Engineer: The target is bacterial ribose 1,5-bisphosphate phosphokinase, PhnN.

Target sequence: MSKLIYIMGPSGSGKDSLMAEARLRLAAEAPVVFAHRYITRPADAGGENHVALSRAEFQLRLSRGLFALSWESHGFAYGIGREIDIWMESGLSVVVNGSRGALSAALQAYPELLPVLIDVPEHILRERLGARGREDAGEIEARLVRARMAVVEAPELVRFDNSGPLAERGQALAGLILETTISGRKS

Starting binder sequence: MQKLIDLLRKVIENSENYNAKDFRRAFNKVYVEFDESEERYETLRQKYRAGEILPEELGFYEQFAILYDLMDEFAPIFLQKIKEAQ

Co-folded model of the target and the binder:
């Protein structure tokens, strides 16, 4: 059976780069597709290949039930299109770039989805934030305090460590995706 | 974003009437939006300081700045509520 693989992670976890790397590492014949997101953010070089929609077009599609999943975050609306249902019916597993805030609704719609939380140890997160140079030390510590207060719970949650080199971690994520796909087909 | 600002203000202003579970619920509603938006905010702050922020970006920047200050006020109170519940 095809799997919906829902990948989420906090800011600073490196989720988007990791997913892009994993996509590159999967063989072309692997029965896996990465769903693009429909976003009311302009289609620019933001590190993600999304479909840009006007707010009006997004709302029209939403009102017609054309999104399998949808949510709002940081001033934009996000959608995953109903095409993922057709892809899974065709024997393809689907990888979704999701939000922790939308996980509950996603589980209601797809109770058998695999939730994957991209995570890093606090000391690695501190190093990454410090290296960016965008925040002062007080801002970094406040951000780490908030991260410690956050709790993500879900049935069968997979926690995926992203504290290593991108190439090696991307290969590991690709392996997880492929293994989940093969195991889902047998169960 | 305005609904999240209103929520934090309400919970902070009436903190004596709310327990750790109430603070947890408010935190859960706000934190993911806060965490996902924080990188965009930092980028816009740099653009603002450089005189390069666009008019369509300014509203988000100003609203998030309010949310940021409220979360800074909220977090210590929440930590105290967690401590008292243990």

Analyst: All structures and binding changes here are computed predictions, unconfirmed by measurement.

Engineer: With S37->I in the binder, is binding tightened or loosened?

Analyst: Loosened, by the look of the prediction, so the starting design stays. S37, in the binder's second helix, rests against target H74. The variant has no reliable modelled placement, perhaps because a branched side chain crowds that spot.

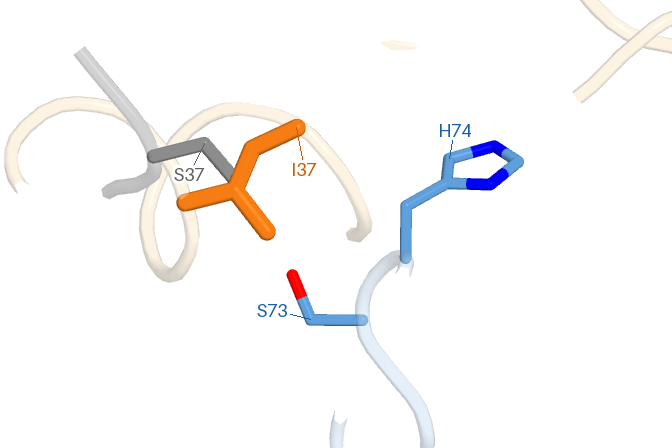
S37->I is shown near target S73 and H74, with the old side chain gray, the new one orange and target residues blue. Only one of the repeated predictions is pictured each time, with dashes for its possible hydrogen bonds; a bond that most other predictions lack is treated as absent in the text.

Engineer: Give me a call on E33->S with E39->D: keep, cut, or indifferent?

Analyst: Keep; predicted binding improves, making this the running best. Binder E33 touches target S73 and H74 and hydrogen-bonds to the H74 backbone; serine still touches and bonds to H74. Binder D39 retains glutamate's salt bridge to target R132, adding a bridge to R143 and a hydrogen bond to S11.

Elsewhere, binder M1 and Y31 gain contacts with target H74 and R100, respectively, while binder E36 and R40 lose hydrogen bonds. The shorter acid may fit better between the arginines, but neither mutation can be credited alone.

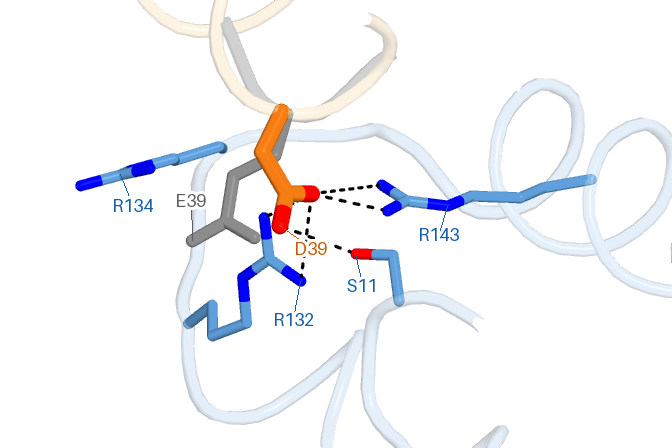
E39->D is shown with target S11, R132, R134 and R143.

Engineer: Is D72->V likely to strengthen binding?

Analyst: No, it is predicted to weaken it. D72, in the binder's third helix, forms a salt bridge with target R146. Uncharged valine makes no lasting contact, and binder Y68 also loses its hold on that arginine. D72 stays.

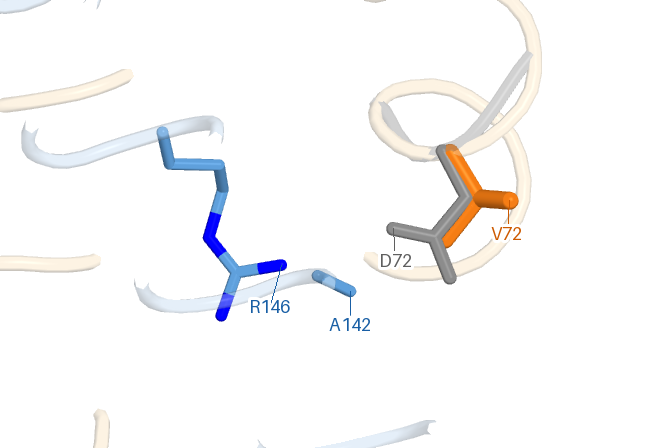
D72->V is shown with target A142 and R146.

Engineer: Is the M71->E variant a stronger or weaker binder than the running best?

Analyst: Much weaker, as modelled, so it is dropped. Binder M71 lies against target R146, and with glutamate the complex is uncertain. An acid might seem suited to arginine, but this position probably needs nonpolar packing.

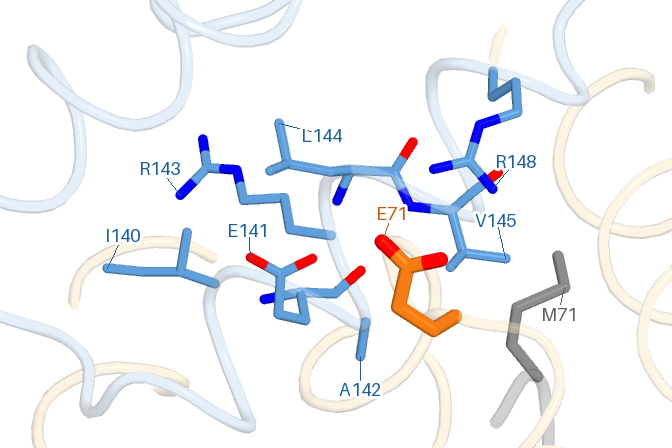
M71->E is overlaid on the earlier design's pose, near target A142, R143 and V145.

Engineer: Does the R45->K variant represent an improvement in binding?

Analyst: No; predicted binding is about the same, and R45 stays. Both side chains reach from the binder's second helix to form a salt bridge with target E139, suggesting that either positive group serves.

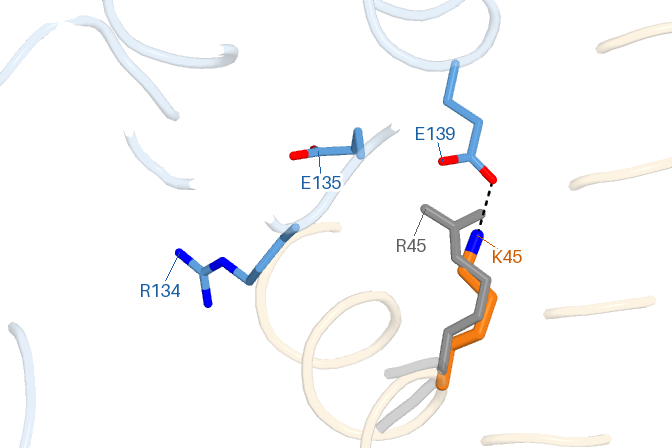
R45->K is shown with target R134, E135 and E139.

Engineer: How should the Y31->R variant be ranked against the running best?

Analyst: Far below it in predicted binding. Binder Y31 hydrogen-bonds to target R100 and nestles against R100, R146 and A150. The variant cannot be placed reliably, plausibly because it trades an aromatic ring for a positive charge between arginines.

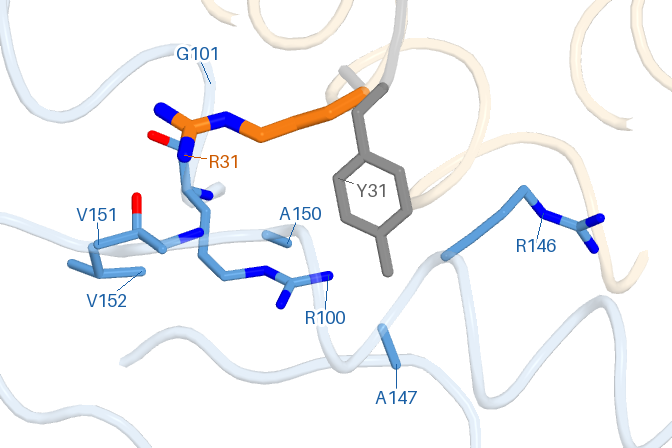
Y31->R is overlaid on the earlier design's pose, near target R100, R146 and A150.

Engineer: With F27->D, is binding tightened or loosened?

Analyst: Greatly loosened, the prediction suggests. F27, in the binder's second helix, covers target M149 and A150. Aspartate yields no dependable bound structure; a small charged group is presumably a poor match for this nonpolar patch.

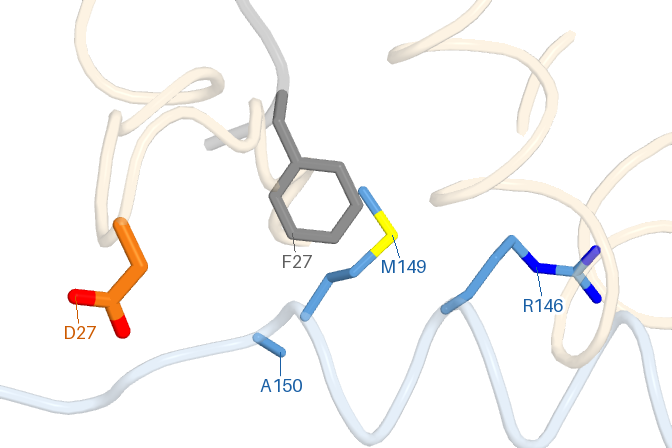
F27->D is overlaid on the earlier design's pose, near target R146, M149 and A150.

Engineer: What is your call on F34->V with F78->E: keep, cut, or indifferent?

Analyst: Cut; computed binding worsens sharply. Binder F34 leans on target R146, and binder F78 on target M149. With both rings gone, the binder's position is unclear. Lost hydrophobic packing is a likely cause, though this trial cannot divide the blame.

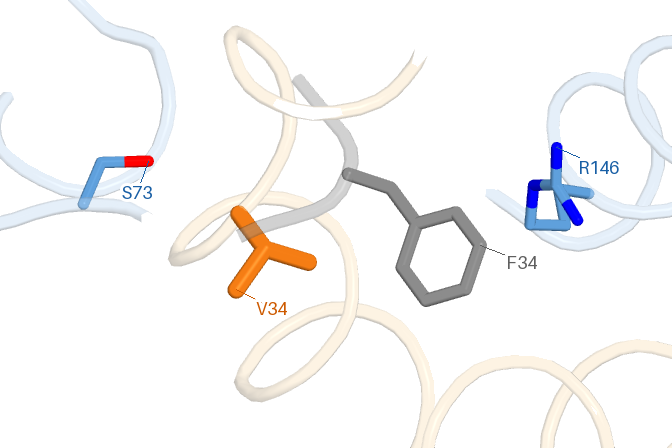
F34->V is shown with target S73 and R146.

Engineer: Is R24->V likely to strengthen binding?

Analyst: No, it is expected to weaken it greatly. Binder R24 hydrogen-bonds to the backbone of target M149 and touches V151. Valine's side chain is short and cannot donate that bond, which may explain why no convincing complex emerges.

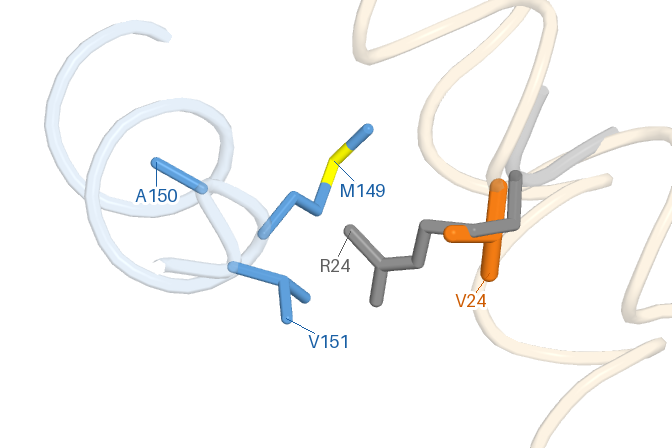
R24->V is shown with target M149, A150 and V151.

Engineer: Is the variant with D35->L and R49->K stronger or weaker than the running best?

Analyst: Far weaker, by prediction. Binder D35 forms a salt bridge with target R100 and bonds to its backbone, while binder R49 pairs with target E139. The variant has no trustworthy placement. Since lysine preserves the charge, losing the acid is the likelier cause, but neither mutation is isolated.

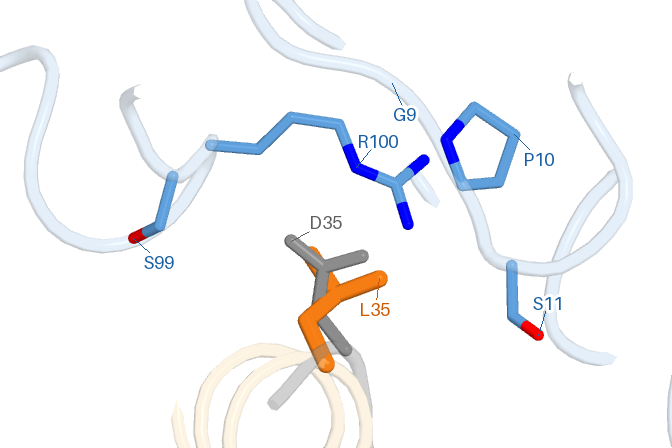
D35->L is overlaid on the earlier design's pose, near target P10, S11 and R100.

Engineer: Does L79->K represent an improvement?

Analyst: No; modelled binding is neither better nor worse, so L79 stays. Leucine, in the binder's third helix, touches target M149. Lysine instead sits near the like-charged target R148, and binder Y68 loses its hydrogen bond to target R146. These changes look unfavorable, so the contacts do not explain the tie.

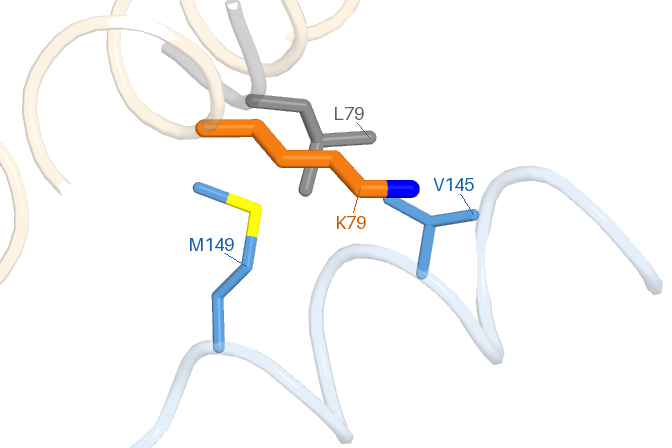
L79->K is shown with target V145 and M149.

Engineer: Where does the A75->M variant rank against the running best?

Analyst: Far above it in predicted binding, and it becomes the running best. Binder A75 touches target M149, whereas the longer methionine reaches R146. Binder F27 also shifts from target A150 to R146. Binder V32 gains contact with target R100, and binder D35 bonds to the target S11 backbone.

Binder M1 does leave target H74, and binder Y31 loses its bond to target R100, but fuller packing around target R146 plausibly outweighs that.

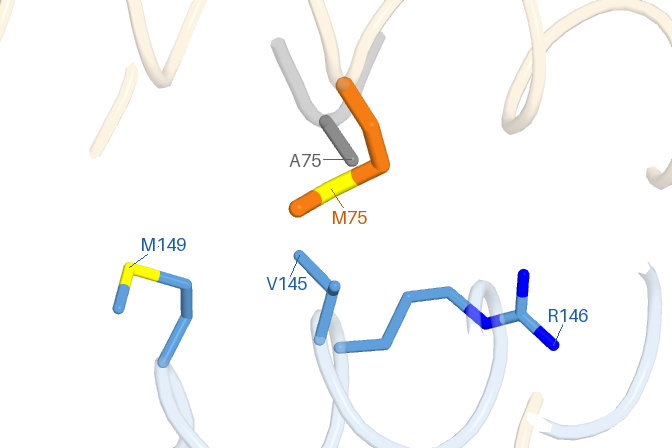
A75->M is shown with target V145, R146 and M149.

Engineer: With V32->E and R40->K, is binding tightened or loosened?

Analyst: Loosened, going by the prediction, so both are dropped. Binder V32 touches target R100 and G101; glutamate keeps the R100 contact and adds a salt bridge and a backbone hydrogen bond there. However, binder R40 bonds to the backbone of target H74 and lies against H74 and F76, and lysine sustains none of this.

Binder D35, S37 and F60 also lose contacts, though binder F27 regains target A150. The new salt bridge apparently cannot offset the combined losses.

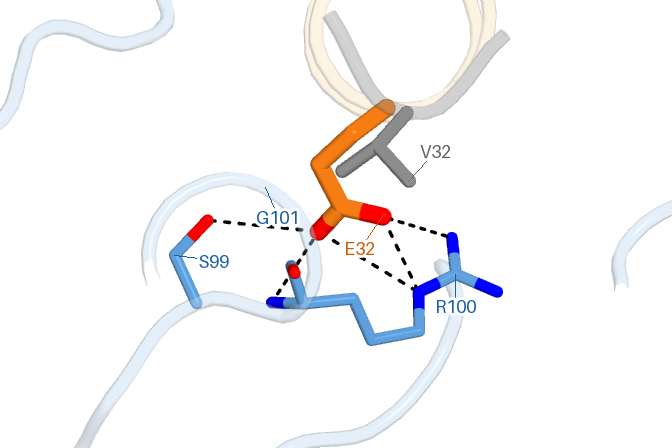
V32->E is shown with target S99, R100 and G101.

Engineer: Give me a call on R24->G with L79->A: keep, cut, or indifferent?

Analyst: Cut; predicted binding worsens. Glycine gives up binder R24's bond to the target M149 backbone, and alanine loses binder L79's packing against target V145 and M149. The earlier single mutations point toward R24 as the greater loss, though they involve different replacements.

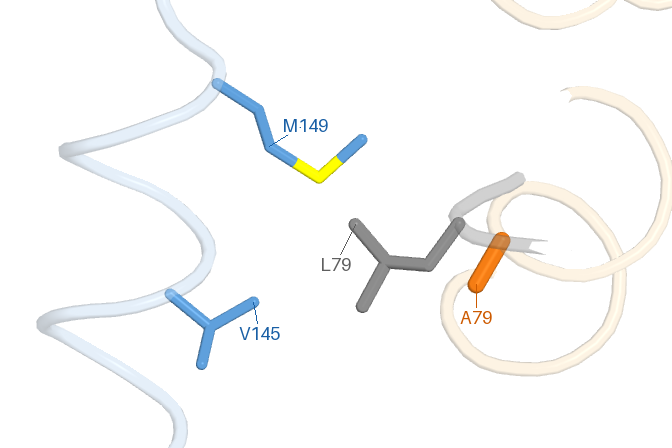
L79->A is shown with target V145 and M149.

Engineer: Is F27->E with R40->F likely to strengthen binding?

Analyst: No, the prediction is a large weakening, with no well-defined complex. Glutamate replaces the binder ring resting on target R146 and M149. Phenylalanine replaces the binder arginine beside target H74 and F76, and cannot make its hydrogen bond. Either or both could be responsible.

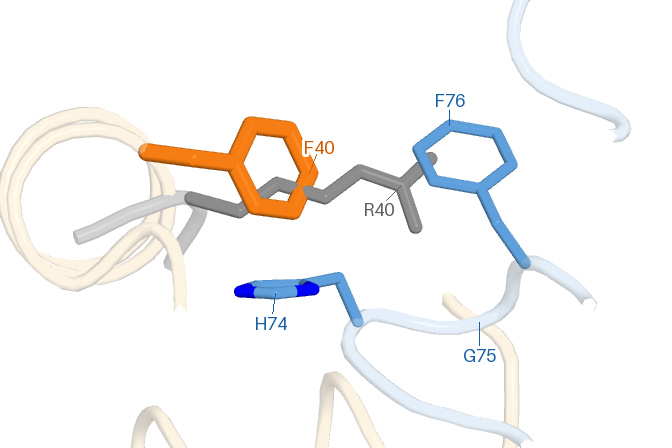
R40->F is overlaid on the earlier design's pose, near target H74, G75 and F76.

Engineer: Is the L4->D variant a stronger or weaker binder than the running best?

Analyst: Stronger, as computed, so it is carried forward. L4, in the binder's first helix, has no persistent target contact, while aspartate hydrogen-bonds to target H74. Binder M1 and S33 gain packing against that histidine, although binder E36 and S37 lose backbone-mediated bonds with it. Binder D35 gains packing with target S11 and loses a salt bridge to R143. The new polar partner for target H74 probably tips the balance.

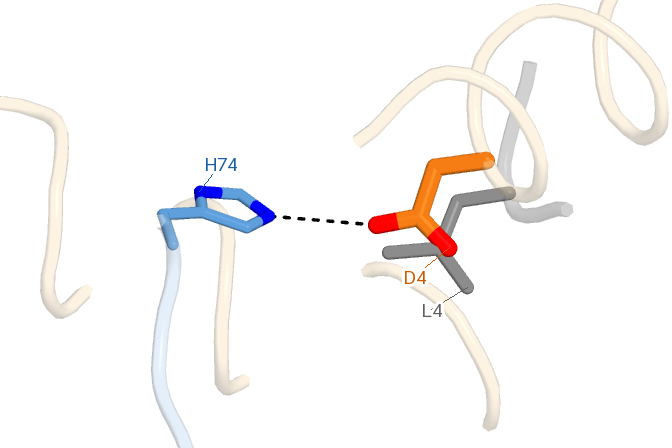
L4->D is shown with target H74.

Engineer: Which design is best overall?

Analyst: The one carrying L4->D, E33->S, E39->D and A75->M. Its predicted binding is far better than the start's, and its interface is modelled with confidence.

Final sequence: MQKDIDLLRKVIENSENYNAKDFRRAFNKVYVSFDESEDRYETLRQKYRAGEILPEELGFYEQFAILYDLMDEFMPIFLQKIKEAQ

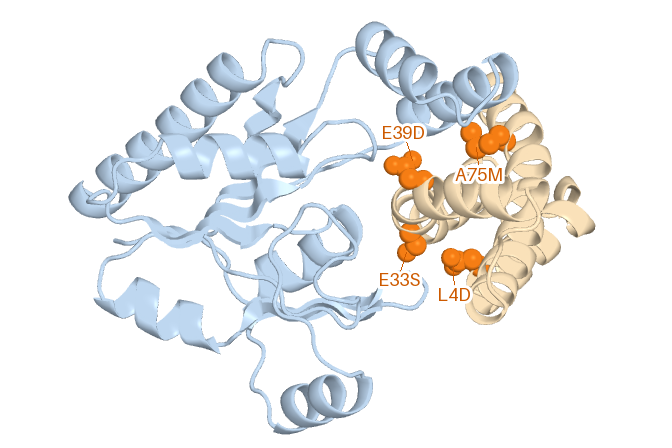
The final complex is shown with the target pale blue, the binder pale orange and side chains that differ from the start as orange spheres.

Engineer: What does this target want from a binder?

Analyst: The predictions favor aromatic and nonpolar side chains against the target helix bearing R146, M149 and A150. Binder F27, Y31, F34, M71, M75 and F78 supply them, supported by an acid at binder position 72 and a long hydrogen-bond donor at 24.

They also favor aspartates at binder positions 35 and 39, facing target S11, R100, R132 and R143. Around target H74 and F76, they favor small polar residues at binder positions 4, 33 and 37, and arginine at 40. The evidence for binder positions 33, 34, 35, 39, 40 and 78 comes only from paired mutations.

Binder positions 45 and 79 tolerate lysine. The predictions argue against bulk at binder position 37, nonpolar replacements for the salt-bridging acids, and charges at binder packing positions 27, 31 and 71, even where a target arginine seems to invite an acid.